# Design review: a nanobody against a Pedobacter lipocalin-like protein

The target was a lipocalin-like domain-containing protein from Pedobacter. Its site for the nanobody lay mostly on beta strands, across a surface crowded with glutamates and lysines.

Target sequence: MKKTLLIIFVAIGIHAQAQNKSLDQKLIGKWKAISKIEIEKTNGEVSETEKELYKAGEKSYEFTKKNTVIISQGYGKHKEELPAFSQANKLFLGKDNKNKTPYIVSFGQGKVKLLKTETKTKKGKNIVETEEVILIQ

Starting nanobody (VHH): QVQLVESGGGLVRTGGSLRLSCAASGSILSVYPVKWYRQAPGLQREWIATIPRKGKSYYASSVEGRFTGSRENEETVYLYLNNLEPEDTAVYYCEVFDPETEEFYWGQGTQVTVSS

In silico complex, binder last:
Amino acid sequence: MKKTLLIIFVAIGIHAQAQNKSLDQKLIGKWKAISKIEIEKTNGEVSETEKELYKAGEKSYEFTKKNTVIISQGYGKHKEELPAFSQANKLFLGKDNKNKTPYIVSFGQGKVKLLKTETKTKKGKNIVETEEVILIQ
Amino acid sequence: QVQLVESGGGLVRTGGSLRLSCAASGSILSVYPVKWYRQAPGLQREWIATIPRKGKSYYASSVEGRFTGSRENEETVYLYLNNLEPEDTAVYYCEVFDPETEEFYWGQGTQVTVSS
Repeated sequence: MKKTLLIIFVAIGIHAQAQNKSLDQKLIGKWKAISKIEIEKTNGEVSETEKELYKAGEKSYEFTKKNTVIISQGYGKHKEELPAFSQANKLFLGKDNKNKTPYIVSFGQGKVKLLKTETKTKKGKNIVETEEVILIQ
Repeated sequence: QVQLVESGGGLVRTGGSLRLSCAASGSILSVYPVKWYRQAPGLQREWIATIPRKGKSYYASSVEGRFTGSRENEETVYLYLNNLEPEDTAVYYCEVFDPETEEFYWGQGTQVTVSS
């Protein structure tokens, strides 16, 4: 009596679809925040800038296998846990993700860049807002 | 060059309130986050608040709900201290880090003393 080994191609397909609704595996773990830079352009010209560098231990991101991110600031004295998931190279953070622009994630040389760009029109002016966060492990 | 000046400290009773000020000449406060620290006698300096130019401010859990930062003009950042407790007794400092020069700016601090 021979047992036919029926296998696996369906399971691989299901596994791939499940991963589309979770965090990118390369993000999982704890990352130190290095910098955040925010720039606003009005009609193509810089109108506002904010730059922040973080000291050692000041700020971190921990991406969990439960599709959350724990953002720790102030040397651990302030923590938030927010929903998070990935889709391709996009990272969706926070409550009510459907109404939020995702970050574009770039990996390289032991660091991650999170880049968000939002465009809107306000009182006839074109406003472009850019946020860049640099993380290292 | 640029100097930050903390002011507004003093002696208050438990439950009292104070408004601290962080002032500077020029535009340094209008570009970078302002961070508040405090140092109680014999202890290390402790971060208590970050007041960005725009958006949400963040507070240490020990002061959240009692302390509030405000940017009311380009030259001054305020920290409102409410429901003060003896454990809040410290010298309070504001700090700005300029990443282009890699320099910290802060002043001599302002003393807050909370009596029973």

Every statement about binding here is a prediction drawn from a modelled interface, with structures and outcomes alike computed rather than measured. Residues are numbered sequentially along each chain, without an antibody numbering scheme.

In the starting model, the binder's CDR1 lay against target E50, K51, E52 and E58, while CDR3 met target K51, L53 and K55. CDR2 stretched from target E40 and E48 to H78 and E80, and framework residues rested on target G74, Y75, K77 and H78. Each candidate made one edit to the baseline, the best design up to that point, and was compared with it.

## CDR1 and the charge pairs along the strands

The first candidate, K35E, reversed the charge of a CDR1 lysine that formed salt bridges with target E52 and E58. It was predicted to bind far more weakly than the starting design. No reliable bound arrangement emerged, probably because an acid now faced the glutamates that the lysine had attracted.

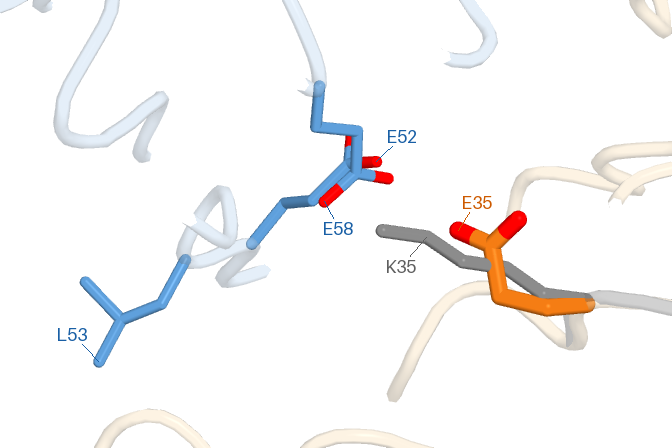
K35E laid onto the earlier design's pose, with the old side chain in gray, the new one in orange and target E52, L53 and E58 in blue. Only one of the repeated predictions is pictured each time, with dashes for its possible hydrogen bonds; only those that persist from model to model count as bonds in the text.

L29F put an aromatic ring in place of a CDR1 leucine that had no consistent contact with the target. The modelled interface improved, and this candidate became the baseline. The phenylalanine made no lasting contact either, so the contacts did not explain the gain, although an effect on the loop's shape was possible.

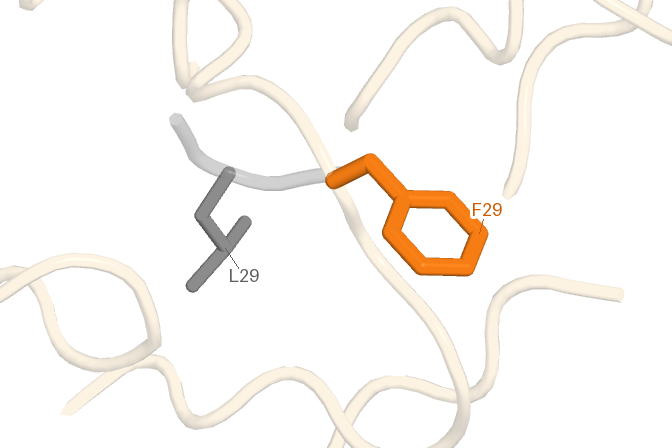
L29F, with the old binder laid onto the new pose and no target residue near enough to draw.

In CDR2, R53Y replaced an arginine that lay against target E48, formed a salt bridge with it, and hydrogen-bonded through its backbone to target E50. Predicted binding was about the same, and the baseline kept its arginine. Tyrosine preserved the packing and the backbone bond, which suggested that the charge here was dispensable.

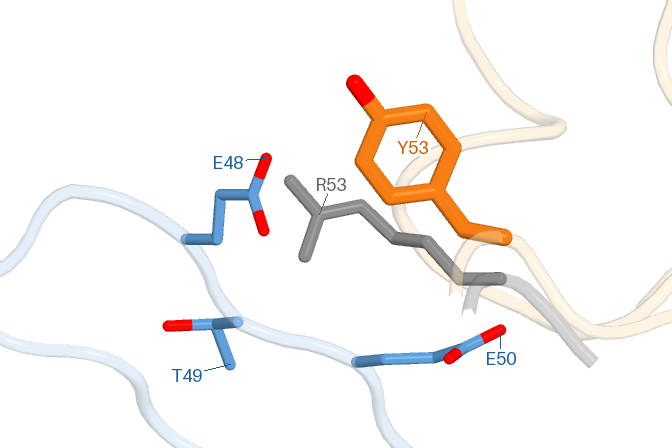
R53Y beside target E48, T49 and E50.

E95V exchanged the CDR3 glutamate that paired with target K55 for a small hydrophobic residue. The edit was predicted to diminish binding sharply. The nanobody could no longer be placed with confidence, a sign that the salt bridge, which valine cannot form, may have anchored CDR3.

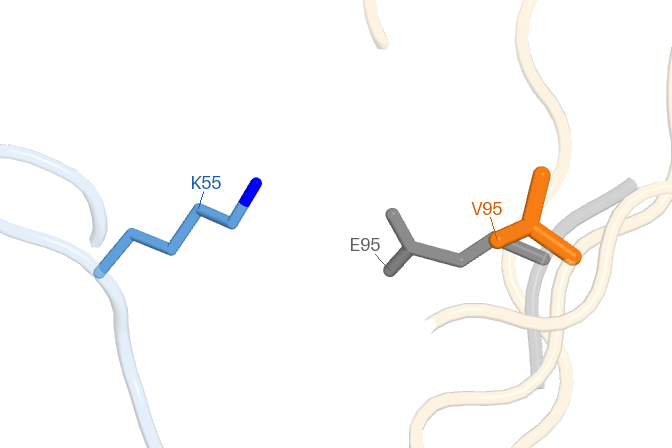
E95V shown with target K55.

Back in CDR1, P33T changed a proline nestled against target E50 and E52. The modelled interface held roughly level, so the edit was not carried forward. Threonine stayed against E52 and hydrogen-bonded to E50, apparently an even trade for the proline's packing there.

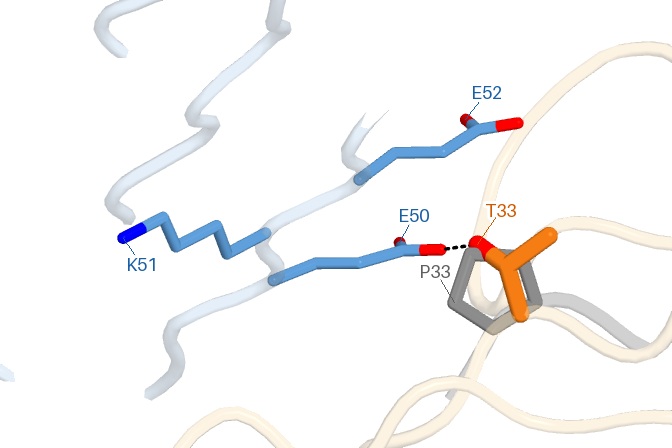
P33T alongside target E50, K51 and E52.

## CDR2 at target H78 and E80

Y59K altered a CDR2 tyrosine whose backbone hydrogen-bonded to target H78. This candidate was predicted to bind more weakly. The backbone bond survived and binder Y32 gained contact with target K51, but binder K56 lost its salt bridge to target E80 and binder Y58 came away from H78. The tyrosine side chain may have helped to position those neighbours.

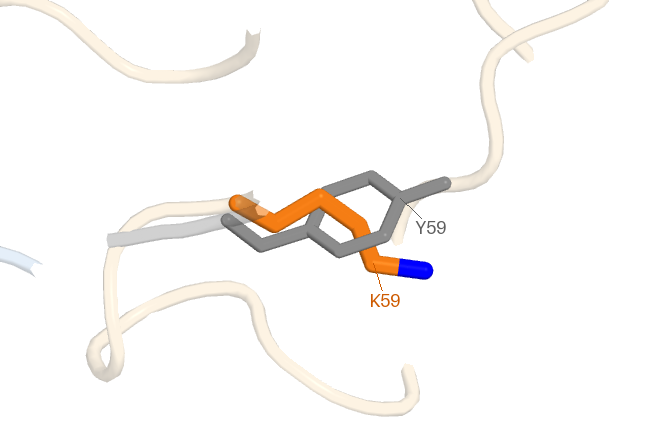
Y59K, with no target residue close enough to be drawn.

Y59R offered arginine in place of the same tyrosine, with its main-chain link to target H78. The modelled interface deteriorated. That link again persisted while the K56 bridge and the packing of Y58 on H78 disappeared, and binder K35 also stopped packing against target E52. New contacts from binder Y32 and E100 to target K51 did not compensate. A long, flexible, basic side chain seemed a poor substitute for the ring's support of CDR2.

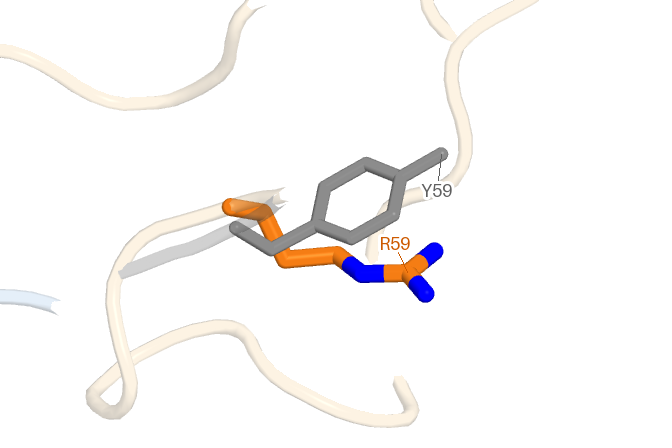
Y59R in close-up, without any target residue in drawing range.

Next door, Y58K substituted lysine for a ring that rested on target Q73 and H78. Weaker binding was predicted. The lysine still touched those residues and formed a salt bridge with target E80, but binder K56 lost its own bridge to that glutamate. The edit probably just handed E80 to a different partner while giving up a broad aromatic surface.

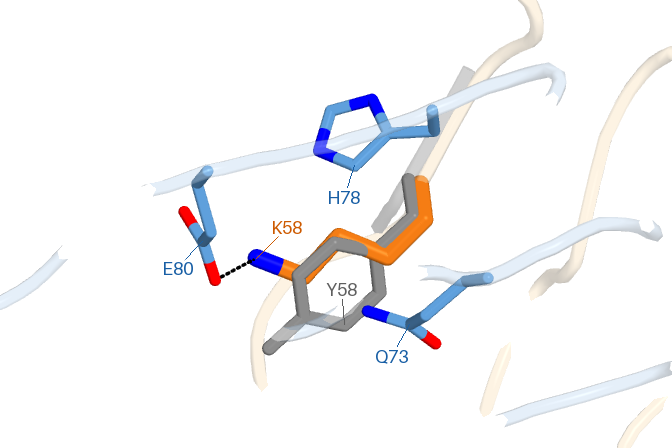
Y58K with target Q73, H78 and E80.

K56Y placed tyrosine at the CDR2 position that paired with target E80. It was predicted to diminish binding, leaving L29F as the only edit in the baseline. The tyrosine found no stable partner, and the lost charge pair apparently outweighed new packing by binder Y32 on target K51 and binder A60 on target K77.

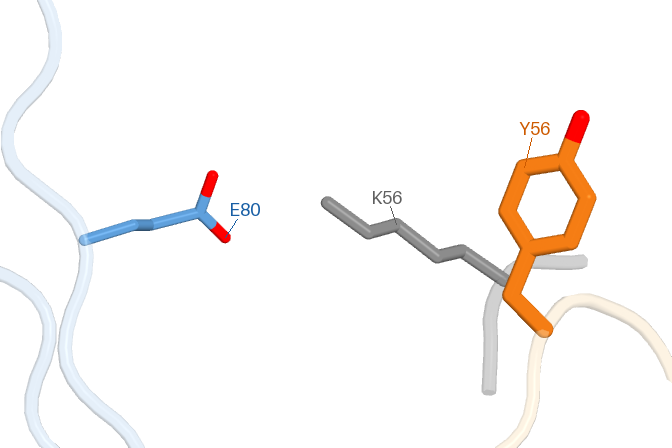
K56Y shown with target E80.

## CDR1 and CDR2 at the glutamate cluster

K35H introduced histidine where the CDR1 lysine lay along target E52 and bridged to E52 and E58. The modelled interface deteriorated severely, and no dependable pose remained. Histidine is shorter and mostly uncharged at neutral pH, so it probably supplied neither the reach nor the charge that these glutamates called for.

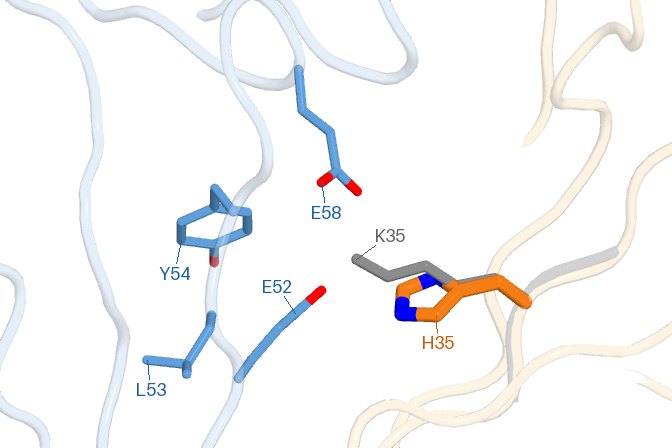
K35H superimposed on the earlier design's pose, with target E52, L53, Y54 and E58.

P52D swapped a CDR2 proline that only grazed target E50 for aspartate. The candidate was predicted to bind much more weakly. Its new negative charge sat close to E50, and binder R53 formed a salt bridge with that glutamate while losing its backbone bond to it. Binder K54 lost its bridge to target E40 and binder K35 its packing on target E52, although binder A60 gained contact with target K77. Repulsion, perhaps with the loss of proline's rigidity, likely disturbed the loop.

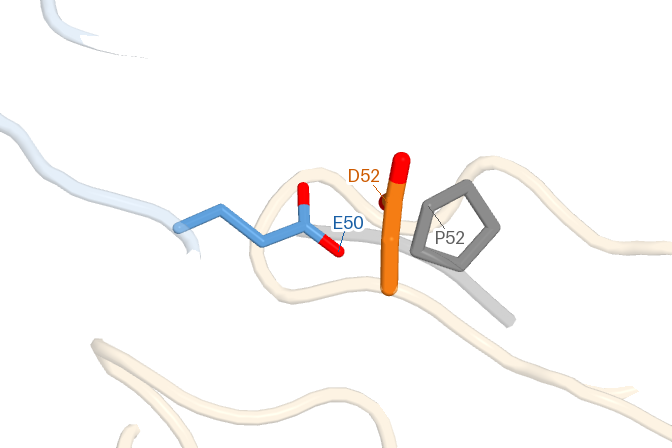
P52D next to target E50.

With K35F, a large nonpolar ring replaced the lysine that packed against target E52 and paired with E52 and E58. Predicted binding fell steeply, and the model settled on no convincing complex. Glutamate, histidine and phenylalanine had now fared alike at this position, pointing to the loss of lysine's long, positively charged side chain as the shared cause.

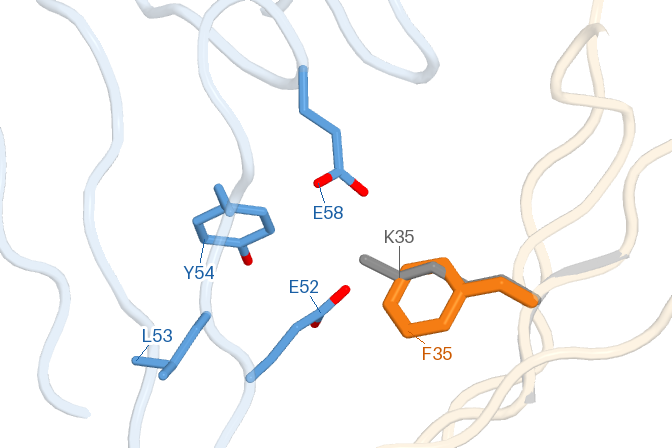
K35F laid onto the earlier design's pose, with target E52, L53, Y54 and E58.

K54Y changed a CDR2 lysine that formed salt bridges with target E40 and E48 and also leaned on E48. The edit made little difference to predicted binding and was not kept. Tyrosine retained the packing and hydrogen-bonded to E48, which may have offset the lost bridges. Charge pairs exposed to water often contribute less than their appearance suggests.

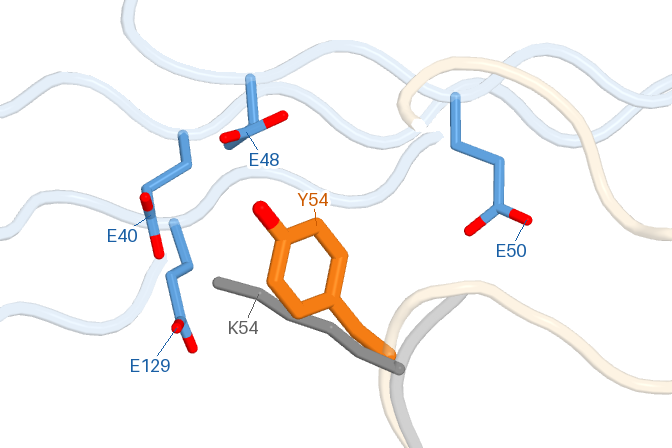
K54Y among target E40, E48, E50 and E129.

## The strand around target L53, and the flank of CDR2

In CDR3, F97L trimmed a phenylalanine that lay against target K51 and L53. This candidate was predicted to bind more tightly, and the baseline became L29F+F97L. Leucine kept the contact with L53 but not K51, while binder E102 gained a salt bridge to K51 and packed against L53. The smaller hydrophobic side chain may have made room for E102 to reach the strand.

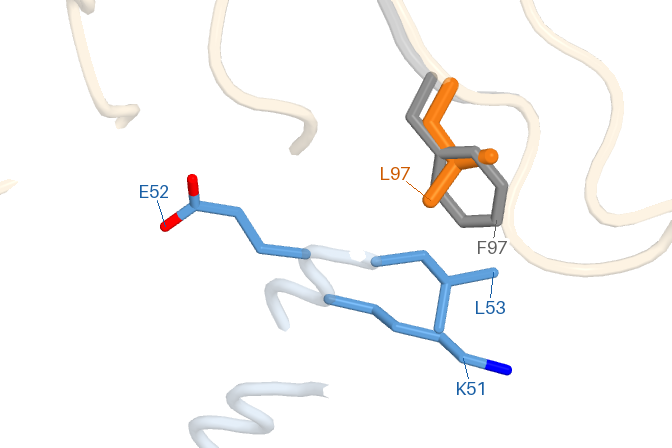
F97L beside target K51, E52 and L53.

P33K brought a positive charge to the CDR1 position where proline sat against target E50 and E52. Relative to the new baseline, the modelled interface deteriorated. Yet the lysine kept that packing and added a salt bridge to E52, while target K51 gained packing from binder L97 and a hydrogen bond from the backbone of binder P99. These contacts did not account for the result. One possibility was that a long cation, unlike the compact threonine, competed with binder K35 for target E52.

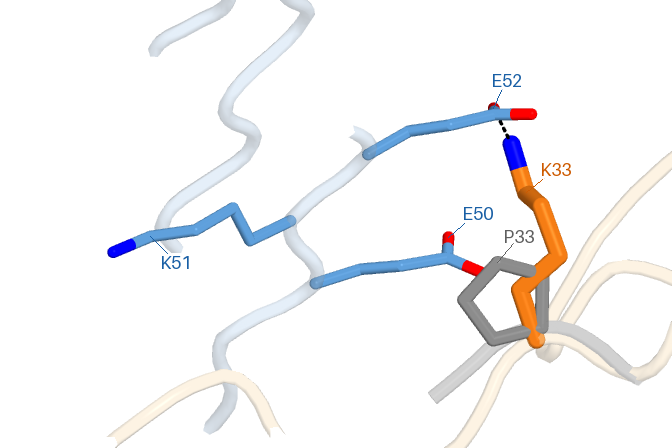
P33K with target E50, K51 and E52.

S57T added a methyl group to a CDR2 serine with no persistent target contact. Predicted binding was essentially unchanged, and the serine stayed. Threonine likewise did not engage the target, and a backbone hydrogen bond that appeared between binder P99 and target K51 brought no evident benefit.

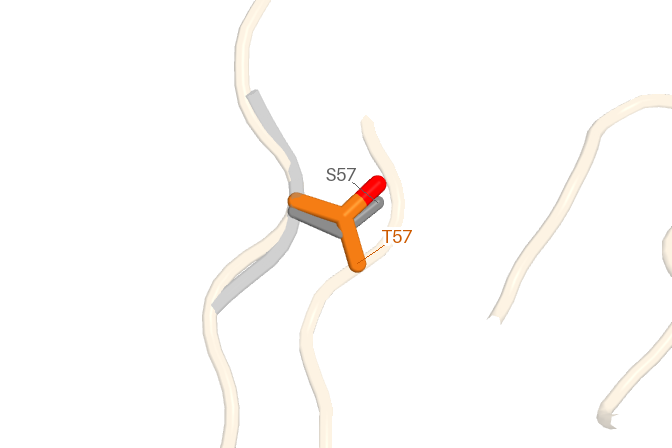
S57T, with no target residue near enough to appear.

## The whole interface

The best design overall was L29F+F97L. It was predicted to bind far more tightly than the starting nanobody, and its interface was modelled with confidence.

Final sequence: QVQLVESGGGLVRTGGSLRLSCAASGSIFSVYPVKWYRQAPGLQREWIATIPRKGKSYYASSVEGRFTGSRENEETVYLYLNNLEPEDTAVYYCEVLDPETEEFYWGQGTQVTVSS

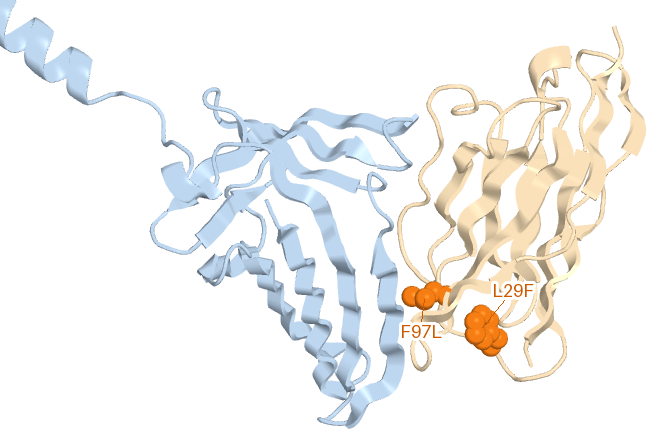
The whole final complex, with the target in pale blue, the binder in pale orange and the side chains changed by L29F+F97L as orange spheres.

Above all, the predictions favored matched charges at binder K35, facing target E52 and E58, and binder E95, facing target K55. Every replacement tried at these positions cost the model its reliable pose. The pairing of binder K56 with target E80 also mattered, though less. Binder R53 and K54 were more tolerant, each separately accepting a tyrosine that stayed in contact with target E48.

Around those charges, the predictions favored leucine over phenylalanine at binder position 97, against target L53, with binder E102 reaching target K51. They preferred a compact proline or threonine at binder position 33, tyrosines at 58 and 59 near target H78, and phenylalanine at 29 despite its lack of steady contact. The framework contacts of binder W47 and S61 around target K77 persisted from start to finish but were never tested by an edit.

The predictions disfavored an acid at binder position 35 or 52, close to the target's glutamates. They also disfavored the basic residues tried at binder positions 33, 58 and 59, even where a new salt bridge formed. On this highly charged surface, the modelled gains came from adjusting hydrophobic side chains while leaving the key charge pairs intact.